The target was an ASCH domain-containing protein, possibly just one domain of it, and the binder was a nanobody. The site combined a helical stretch with neighbouring loops and strands, offering aromatic, polar and charged side chains.

Target sequence: MGFQTEFNSVCKFKNDQELYELFEYGRGKMVKEGFRVFPTGQKVIAYTPDNVAVAIVRIVGCIAEINFQGEEVTEVEMEFIRKLNEEESRIQTKLAFEMFFGEQKV

Starting nanobody: QVQLQESGGGLVQAGGSLRLSCAASGNTSSINTMGWYRQAPGKEREFVAGINSAWIDYADSVKGRFTISRDNAKNTVYLQMNSLKPEDTAVYYCAANPGDDFDAYWGQGTQVTVSS

Predicted structure:
């Protein structure tokens, strides 16, 4: 039996430090619980932990692994492309909330 | 992992008010965003209001009449509904979003009926 894998098409940061590093260095990393697949090579919207759309980033790679403690994790690396302006952020935040928050996952 | 329980629904005359509550329990430390959706008979579920530490938003159809608020200490979100109209009649659902994903937990819903 294979591992369960979830496809992800956005970058939602876990905390403000990950986001700060993205903006400060032009590249970022995040660690997600579970095995996940991100669209390597494609641009996606990046979100704060509070679900605010803030930037366009490009997924540069993702690595699903089992750590020493047996926990399934996925490390995702992305490249900063540009910040969203205030209007883009407001609209995208609202749309993402309506599109994703309202969807029930099984 | 997270359970949501709505309360406060009922029957009310047009122009009246109701206050909905939604309490989250279980592993609530990961919840960032909470909100309300509603579904009228024969219609698709629609967004009503959402709240987190960074923003509050409302559907255009309820702006100025509904107010969402949150008691972080109780992991409870409220929807104060004023100036109710018959078209507000629906089952109202509470939803909660964990911090590292856009997945949502849903409550069972509470019926709101506005009579003319």
């Amino acid at each position: 039996m294979g591992f369960q894998t979830e496809f992800n098409s956005v970058c939602k940061f876990k905390n403000d430090q990950e986001l700060y590093e993205l903006f400060e260095y032009g590249r970022g990393k995040m660690v997600k619980e579970g095995f996940r697949v991100f669209p390597t090579g494609q641009k996606v919207i990046a979100y704060t932990p509070d679900n605010v759309a803030v930037a366009i980033v490009r997924i540069v790679g993702c690595i699903a692994e089992i750590n020493f403690q047996g926990e399934e994790v996925t490390e995702v690396e992305m490249e900063f492309i540009r910040k969203l302006n205030e209007e883009e952020s407001r609209i995208q935040t609202k749309l993402a909330f309506e599109m994703f928050f309202g969807e029930q996952k099984v | 992992q997270v359970q949501l329980q709505e309360s406060g629904g009922g029957l009310v005359q047009a122009g009246g008010s109701l206050r909905l509550s939604c309490a989250a329990s279980g592993n609530t430390s990961s919840i960032n965003t909470m909100g309300w959706y509603r579904q009228a008979p024969g219609k698709e579920r629609e967004f009503v209001a959402g709240i987190n530490s960074a923003w509050i938003d409302y559907a255009d159809s309820v702006k100025g009449r509904f107010t969402i608020s949150r008691d972080n200490a109780k992991n409870t979100v409220y929807l104060q509904m004023n100036s109710l109209k018959p078209e507000d009649t629906a089952v109202y659902y509470c939803a909660a979003n964990p911090g590292d994903d856009f997945d949502a937990y849903w409550g069972q819903g509470t019926q709101v009926t506005v009579s003319s």

All structures and binding effects here were computed, not measured in a laboratory. Numbering runs sequentially along each chain rather than following an antibody scheme. Each trial was built on and compared with the best design so far, the reference. That was initially the starting nanobody, which the model could not place confidently on the target.

## Trial 1: N97K

N97K was predicted to be deleterious. It put a long, positive side chain in place of a small amide in CDR3. Neither version had a reliable pose, so contacts could not explain the difference.

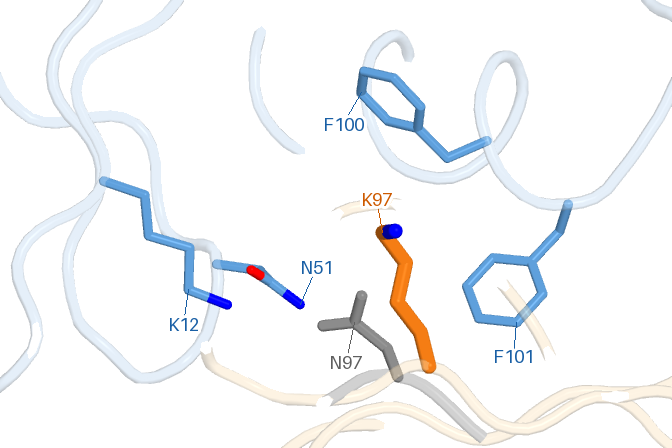
N97K near target Lys12, Asn51 and Phe101, with the old side chain gray, the new one orange and target residues blue. Dashes in these pictures mark polar contacts in a single prediction; the text follows the consensus of the predictions, so the two can differ.

## Trial 2: G35K/N97Q/D101T

G35K/N97Q/D101T made the nanobody less likely to bind, by the model. It added a positive charge to CDR1, while lengthening an amide and removing an acid in CDR3. The pose remained uncertain, and no single change could be blamed.

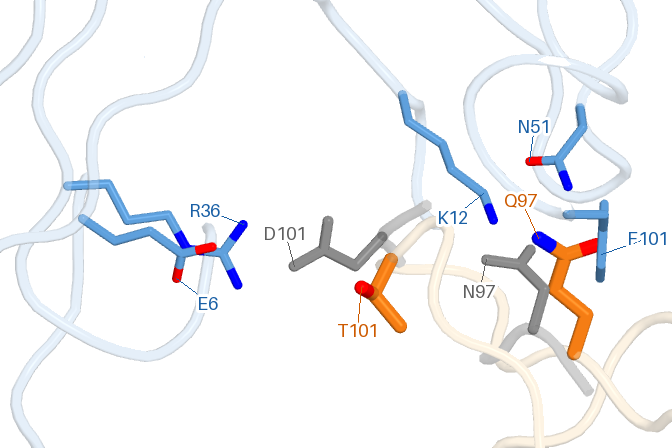
N97Q and D101T with target Lys12, Arg36, Asn51 and Phe101.

## Trial 3: G35L/W55Y/Y58H

With G35L/W55Y/Y58H, the design was far more likely to bind, by the model, and became the reference. A defined interface appeared. In CDR1, Leu35 lay against target Phe97 and Phe101, a natural hydrophobic match. In CDR2, Tyr55 rested on the target helix at Ser89, Arg90 and Thr93 and hydrogen-bonded to Ser89, while His58 made a backbone hydrogen bond with target Lys94. Since the changes arrived together, none could take the credit alone.

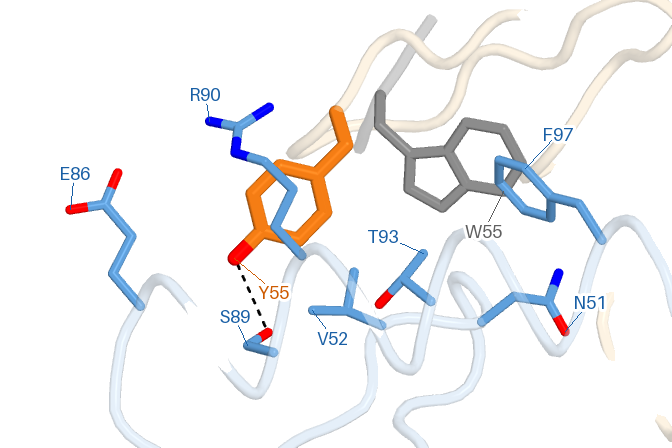
W55Y with target Ser89, Arg90 and Thr93.

## Trial 4: A54R

A54R was predicted to be beneficial and was carried forward. In CDR2, alanine had touched only target Val52. Arginine kept that contact and reached target Glu86 to form a salt bridge. The binder's neighbouring Tyr55 also gained packing and a hydrogen bond with Glu86, plus a hydrogen bond to the target's Arg90 backbone, so the benefit may have been partly indirect.

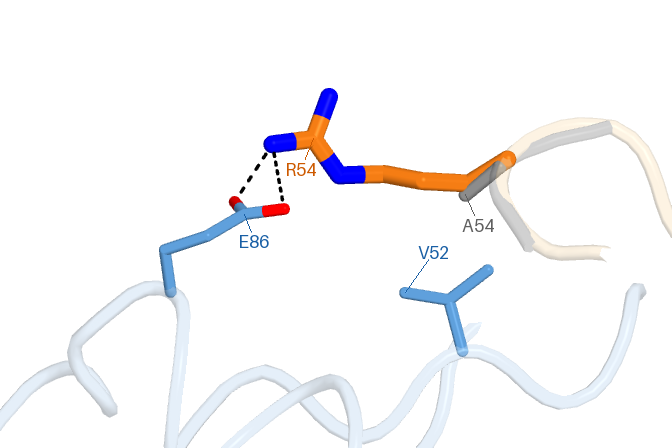
A54R with target Val52 and Glu86.

## Trial 5: L35Y

L35Y was predicted to be strongly deleterious. Like leucine, tyrosine contacted target Phe97 and Phe101, and it added a hydrogen bond to target Asn51. However, binder His58 lost its backbone bond with target Lys94, and binder Asp101 lost its salt bridge to target Lys32. The larger ring probably crowded the interface, disturbing contacts on either side.

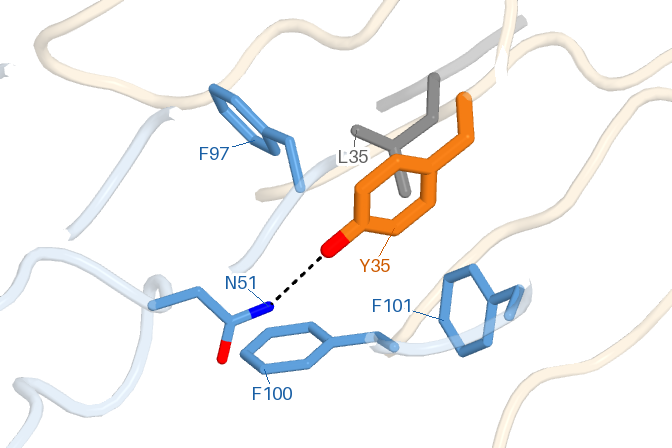
L35Y with target Asn51, Phe97 and Phe101.

## Trial 6: D57L

By the model, D57L made binding more likely, and this variant became the reference. The CDR2 aspartate had sat against target Lys94 and Phe97; leucine covered both and also reached Arg90 and Thr93. An aromatic ring, a threonine methyl and the carbon stems of lysine and arginine make a fairly greasy surface, which plausibly suited leucine better than a carboxylate.

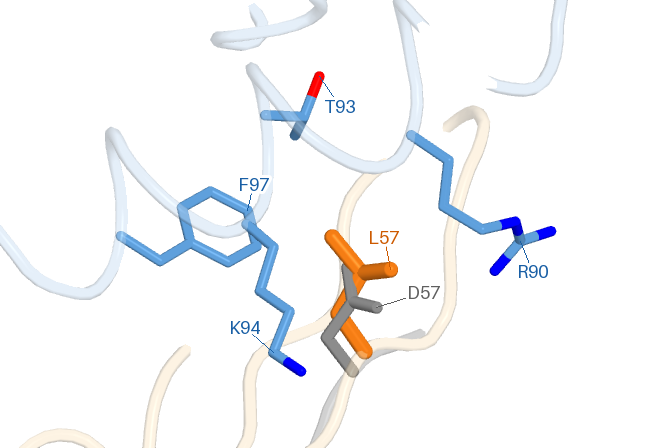
D57L with target Arg90, Thr93, Lys94 and Phe97.

## Trial 7: R54F

R54F left the design much less likely to bind, by the model. Phenylalanine still touched target Val52 but could not form the salt bridge to Glu86. Binder Tyr55 lost its Glu86 contacts and now touched Val52, while binder Lys63 came close to the similarly charged target Lys94. A rigid, nonpolar ring may have shifted how CDR2 sat.

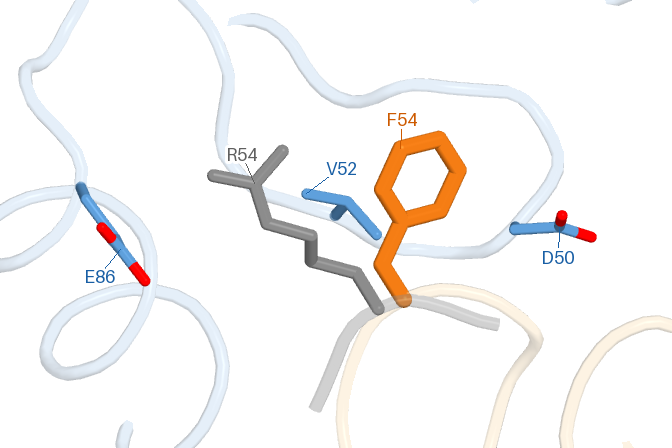
R54F with target Asp50, Val52 and Glu86.

## Trial 8: T33R/Y55R/D103Y

The prediction for T33R/Y55R/D103Y was strongly deleterious, with no dependable pose left. In CDR1, Thr33 had hydrogen-bonded to target Asp50 and Asn51 and touched Phe97, a snug arrangement that arginine might not fit. Tyr55 gave up the ring that had covered the target helix, while CDR3's Asp103 had only grazed target Phe101. The first two changes were the likelier causes, though neither was isolated.

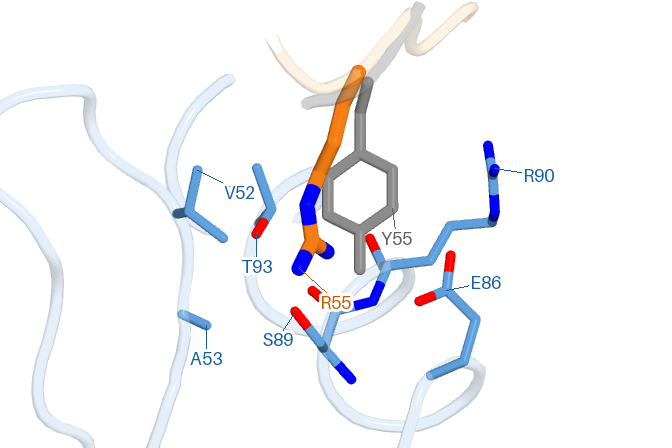
Y55R, laid onto the reference pose, with target Glu86, Ser89, Arg90 and Thr93.

## Trial 9: L35G

L35G was predicted to be neutral and was not kept. Glycine lost leucine's contacts with target Phe97 and Phe101, and binder Phe102 also left Phe101. Possibly in compensation, binder Thr33 gained packing on target Asn51 and Phe101, and binder Phe47 on target Lys94. In this background, position 35 tolerated a gap much better than a tyrosine ring had been tolerated earlier.

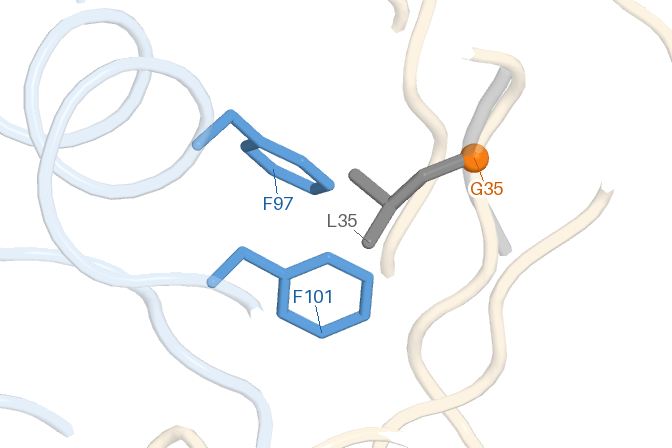
L35G with target Phe97 and Phe101.

## Trial 10: I51Y

After I51Y, the design was about as likely to bind, by the model, so the reference stood. Both side chains at this CDR2 position only brushed target Phe97. Binder Asn52 gained a hydrogen bond to the target's Asn51 backbone, while binder Tyr55 lost its bond to target Glu86.

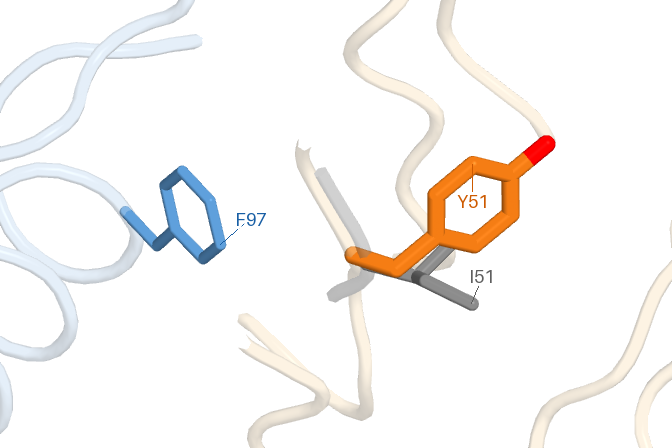
I51Y with target Phe97.

## Trial 11: R54E

R54E, a charge reversal, came out neutral in the prediction and was not adopted. Glutamate still touched target Val52, although the salt bridge and binder Tyr55's contacts with target Glu86 disappeared. Losing those therefore could not by itself explain phenylalanine's large penalty. A long, flexible, polar side chain seemed to matter more than the sign of its charge.

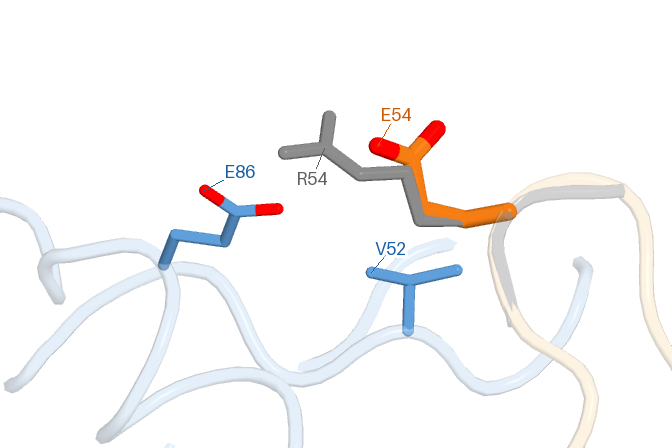
R54E with target Val52 and Glu86.

## Trial 12: P98A

The model rated P98A neutral, leaving the reference unchanged. Neither residue at this CDR3 position touched the target consistently. Small gains elsewhere, including a hydrogen bond from binder Asn32 to the target's Pro49 backbone, brought no clear advantage.

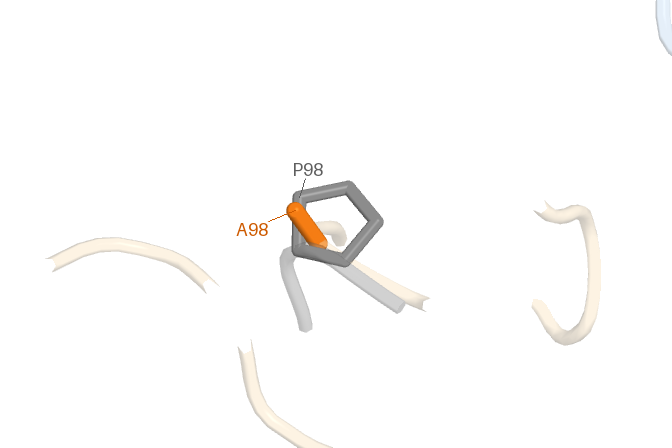
P98A, with no target residue close enough to be drawn.

## Trial 13: T33V/Y55R/N97M

T33V/Y55R/N97M was far less likely to bind, by the model, and could no longer be placed with confidence. Valine matched Thr33 in size but lacked a hydroxyl for the target's Asp50–Asn51 loop. Methionine could not reproduce binder Asn97's hydrogen bonds to target Lys12 and Asn51. Y55R again put a positive charge near target Arg90. Any of these could have contributed.

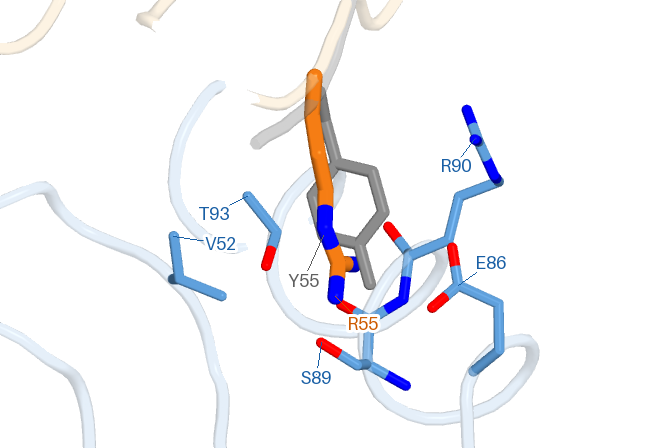
Y55R, laid onto the reference pose, with target Glu86, Ser89, Arg90 and Thr93.

## Trial 14: G99E/D101E/F102V

G99E/D101E/F102V, all in CDR3, was predicted to be deleterious. Glu99 touched target Pro49 but lost glycine's backbone bond with target Lys12. Glu101 kept its own backbone bond with Lys12, yet traded salt bridges to target Lys32 and Arg36 for one to Lys105. Binder Phe102 had nestled among target Val10, Lys12, Tyr47, Phe100 and Phe101, whereas valine only skimmed Lys12 and Phe101. Both charge pairing and hydrophobic packing may have suffered.

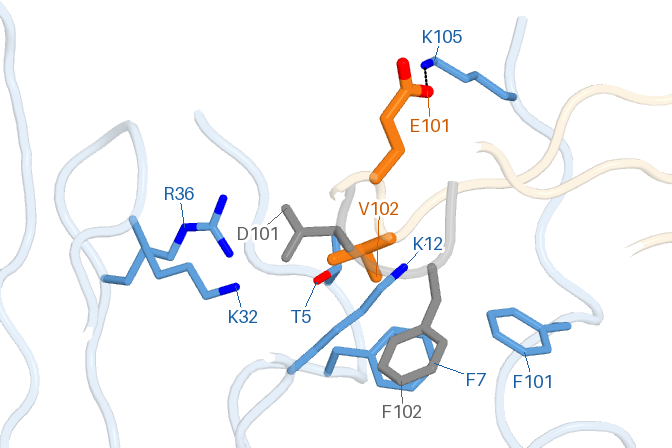
F102V and D101E with target Lys12, Lys32, Arg36, Phe101 and Lys105.

## Trial 15: Y55W

Y55W made no clear difference to the predicted likelihood of binding, and tyrosine stayed. Tryptophan covered the same target residues, Glu86, Ser89, Arg90 and Thr93, and hydrogen-bonded to Ser89, though not to Glu86. Either polar aromatic ring apparently served, which cast doubt on W55Y as the source of the gain in trial 3.

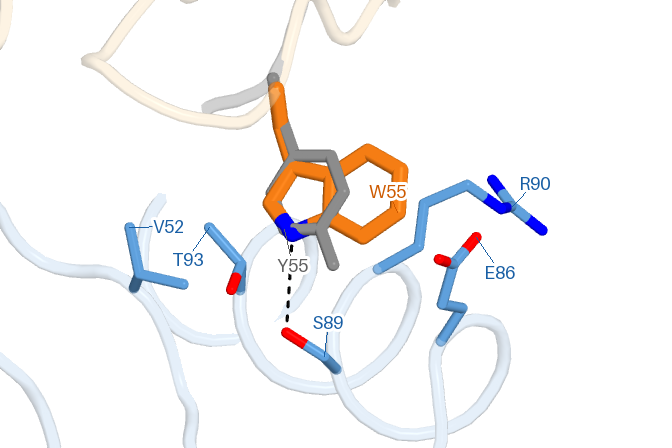
Y55W with target Glu86, Ser89, Arg90 and Thr93.

## Trial 16: N52H/L57Q/F102L

For N52H/L57Q/F102L, the predicted effect was strongly deleterious, and the pose became uncertain. CDR2's Asn52 had bonded to the target's Asp50 backbone and lain against Asp50 and Phe97, where histidine may have been too bulky. Glutamine made position 57 polar, and leucine removed the aromatic ring at 102. Their separate effects were unknown.

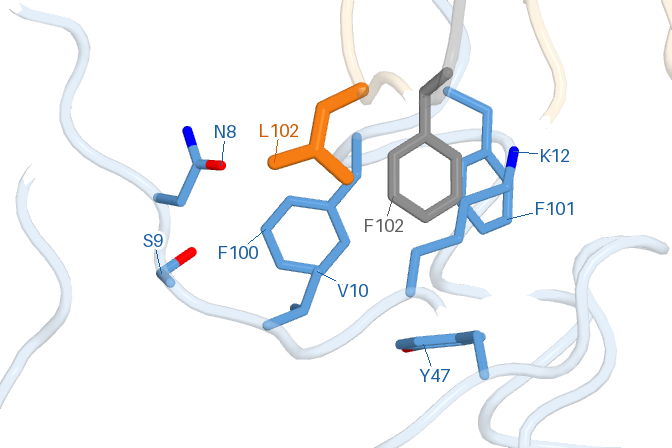
F102L with target Val10, Lys12, Tyr47, Phe100 and Phe101.

## Trial 17: N32R/N52Q/Y55V

Binding was much less likely, by the model, with N32R/N52Q/Y55V, which also lacked a trustworthy pose. Binder Asn32 and Asn52 had both rested on target Asp50, and their longer replacements may have overreached. Valine at 55 offered neither a broad ring nor a side-chain hydrogen bond to the target helix. The blame could not be divided.

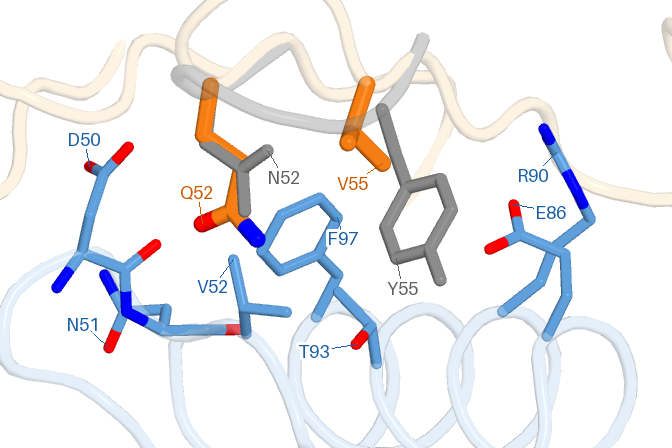
N52Q and Y55V, laid onto the reference pose, with target Asp50, Glu86, Arg90 and Phe97.

## Trial 18: F102V

F102V alone was predicted to be deleterious. Valine left phenylalanine's hydrophobic pocket and touched target Glu33 instead. Binder Pro98 picked up contacts with target Lys12, Asn51 and Phe101, but binder Asn97 lost both hydrogen bonds and Leu35 lost target Phe101. This suggested that the large ring held CDR3 in position.

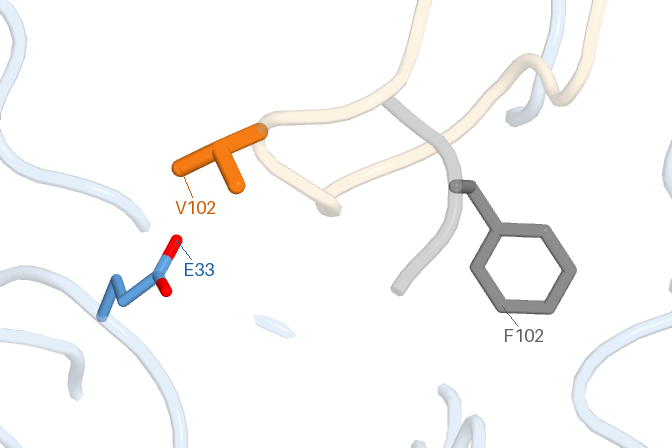
F102V with target Glu33, the old binder laid onto the new pose.

## Trial 19: A59G

A59G was neutral, according to the model, and was not retained. Alanine and glycine alike made only glancing contact from CDR2 to target Lys94. A new hydrogen bond from binder Arg45 to the target's Phe101 backbone did not noticeably help.

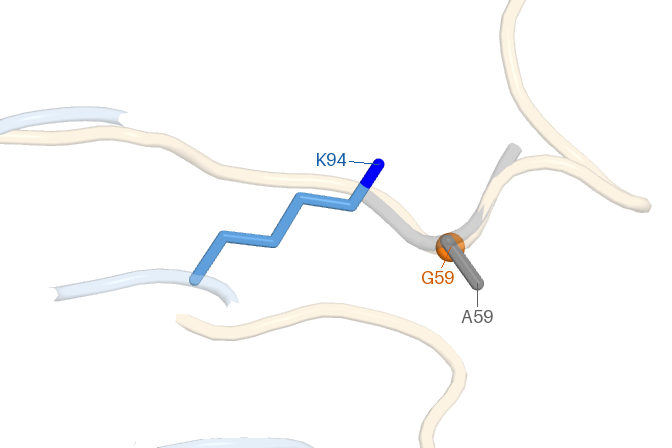
A59G with target Lys94.

## What the predictions favored

The best design was the trial 6 variant, carrying G35L/A54R/W55Y/D57L/Y58H. It had a confidently modelled interface and was far more likely to bind than the start, by the model.

Final nanobody: QVQLQESGGGLVQAGGSLRLSCAASGNTSSINTMLWYRQAPGKEREFVAGINSRYILHADSVKGRFTISRDNAKNTVYLQMNSLKPEDTAVYYCAANPGDDFDAYWGQGTQVTVSS

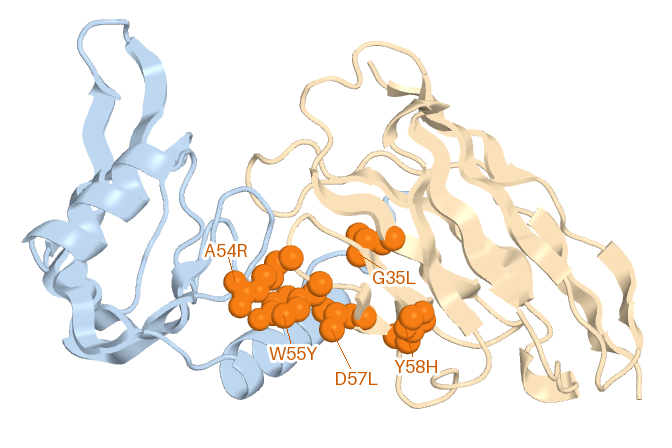
The final complex, with the target pale blue, the binder pale orange and side chains that differ from the start as orange spheres.

The predictions favored hydrophobic cover for the target's Phe97 and Phe101, supplied partly by framework Tyr37, Phe47 and Trp106. Single changes supported leucine at binder position 57 against the helix and phenylalanine at 102 in the pocket by target Tyr47. Position 55 accepted tyrosine or tryptophan, 54 a long polar residue of either charge, and 35 leucine or glycine.

Around that core, compact polar residues at binder positions 32, 33, 52, 53 and 97 met the target's Asp50–Asn51 loop. Binder Asp101 paired with target Lys32 and Arg36, and binder Asp60 with target Lys94. The evidence for keeping these came from contacts and combined changes, so it was less direct.

The model disfavored tyrosine at binder position 35, phenylalanine at 54, aspartate at 57 and valine at 102, as well as every combination that removed the aromatic ring at 55.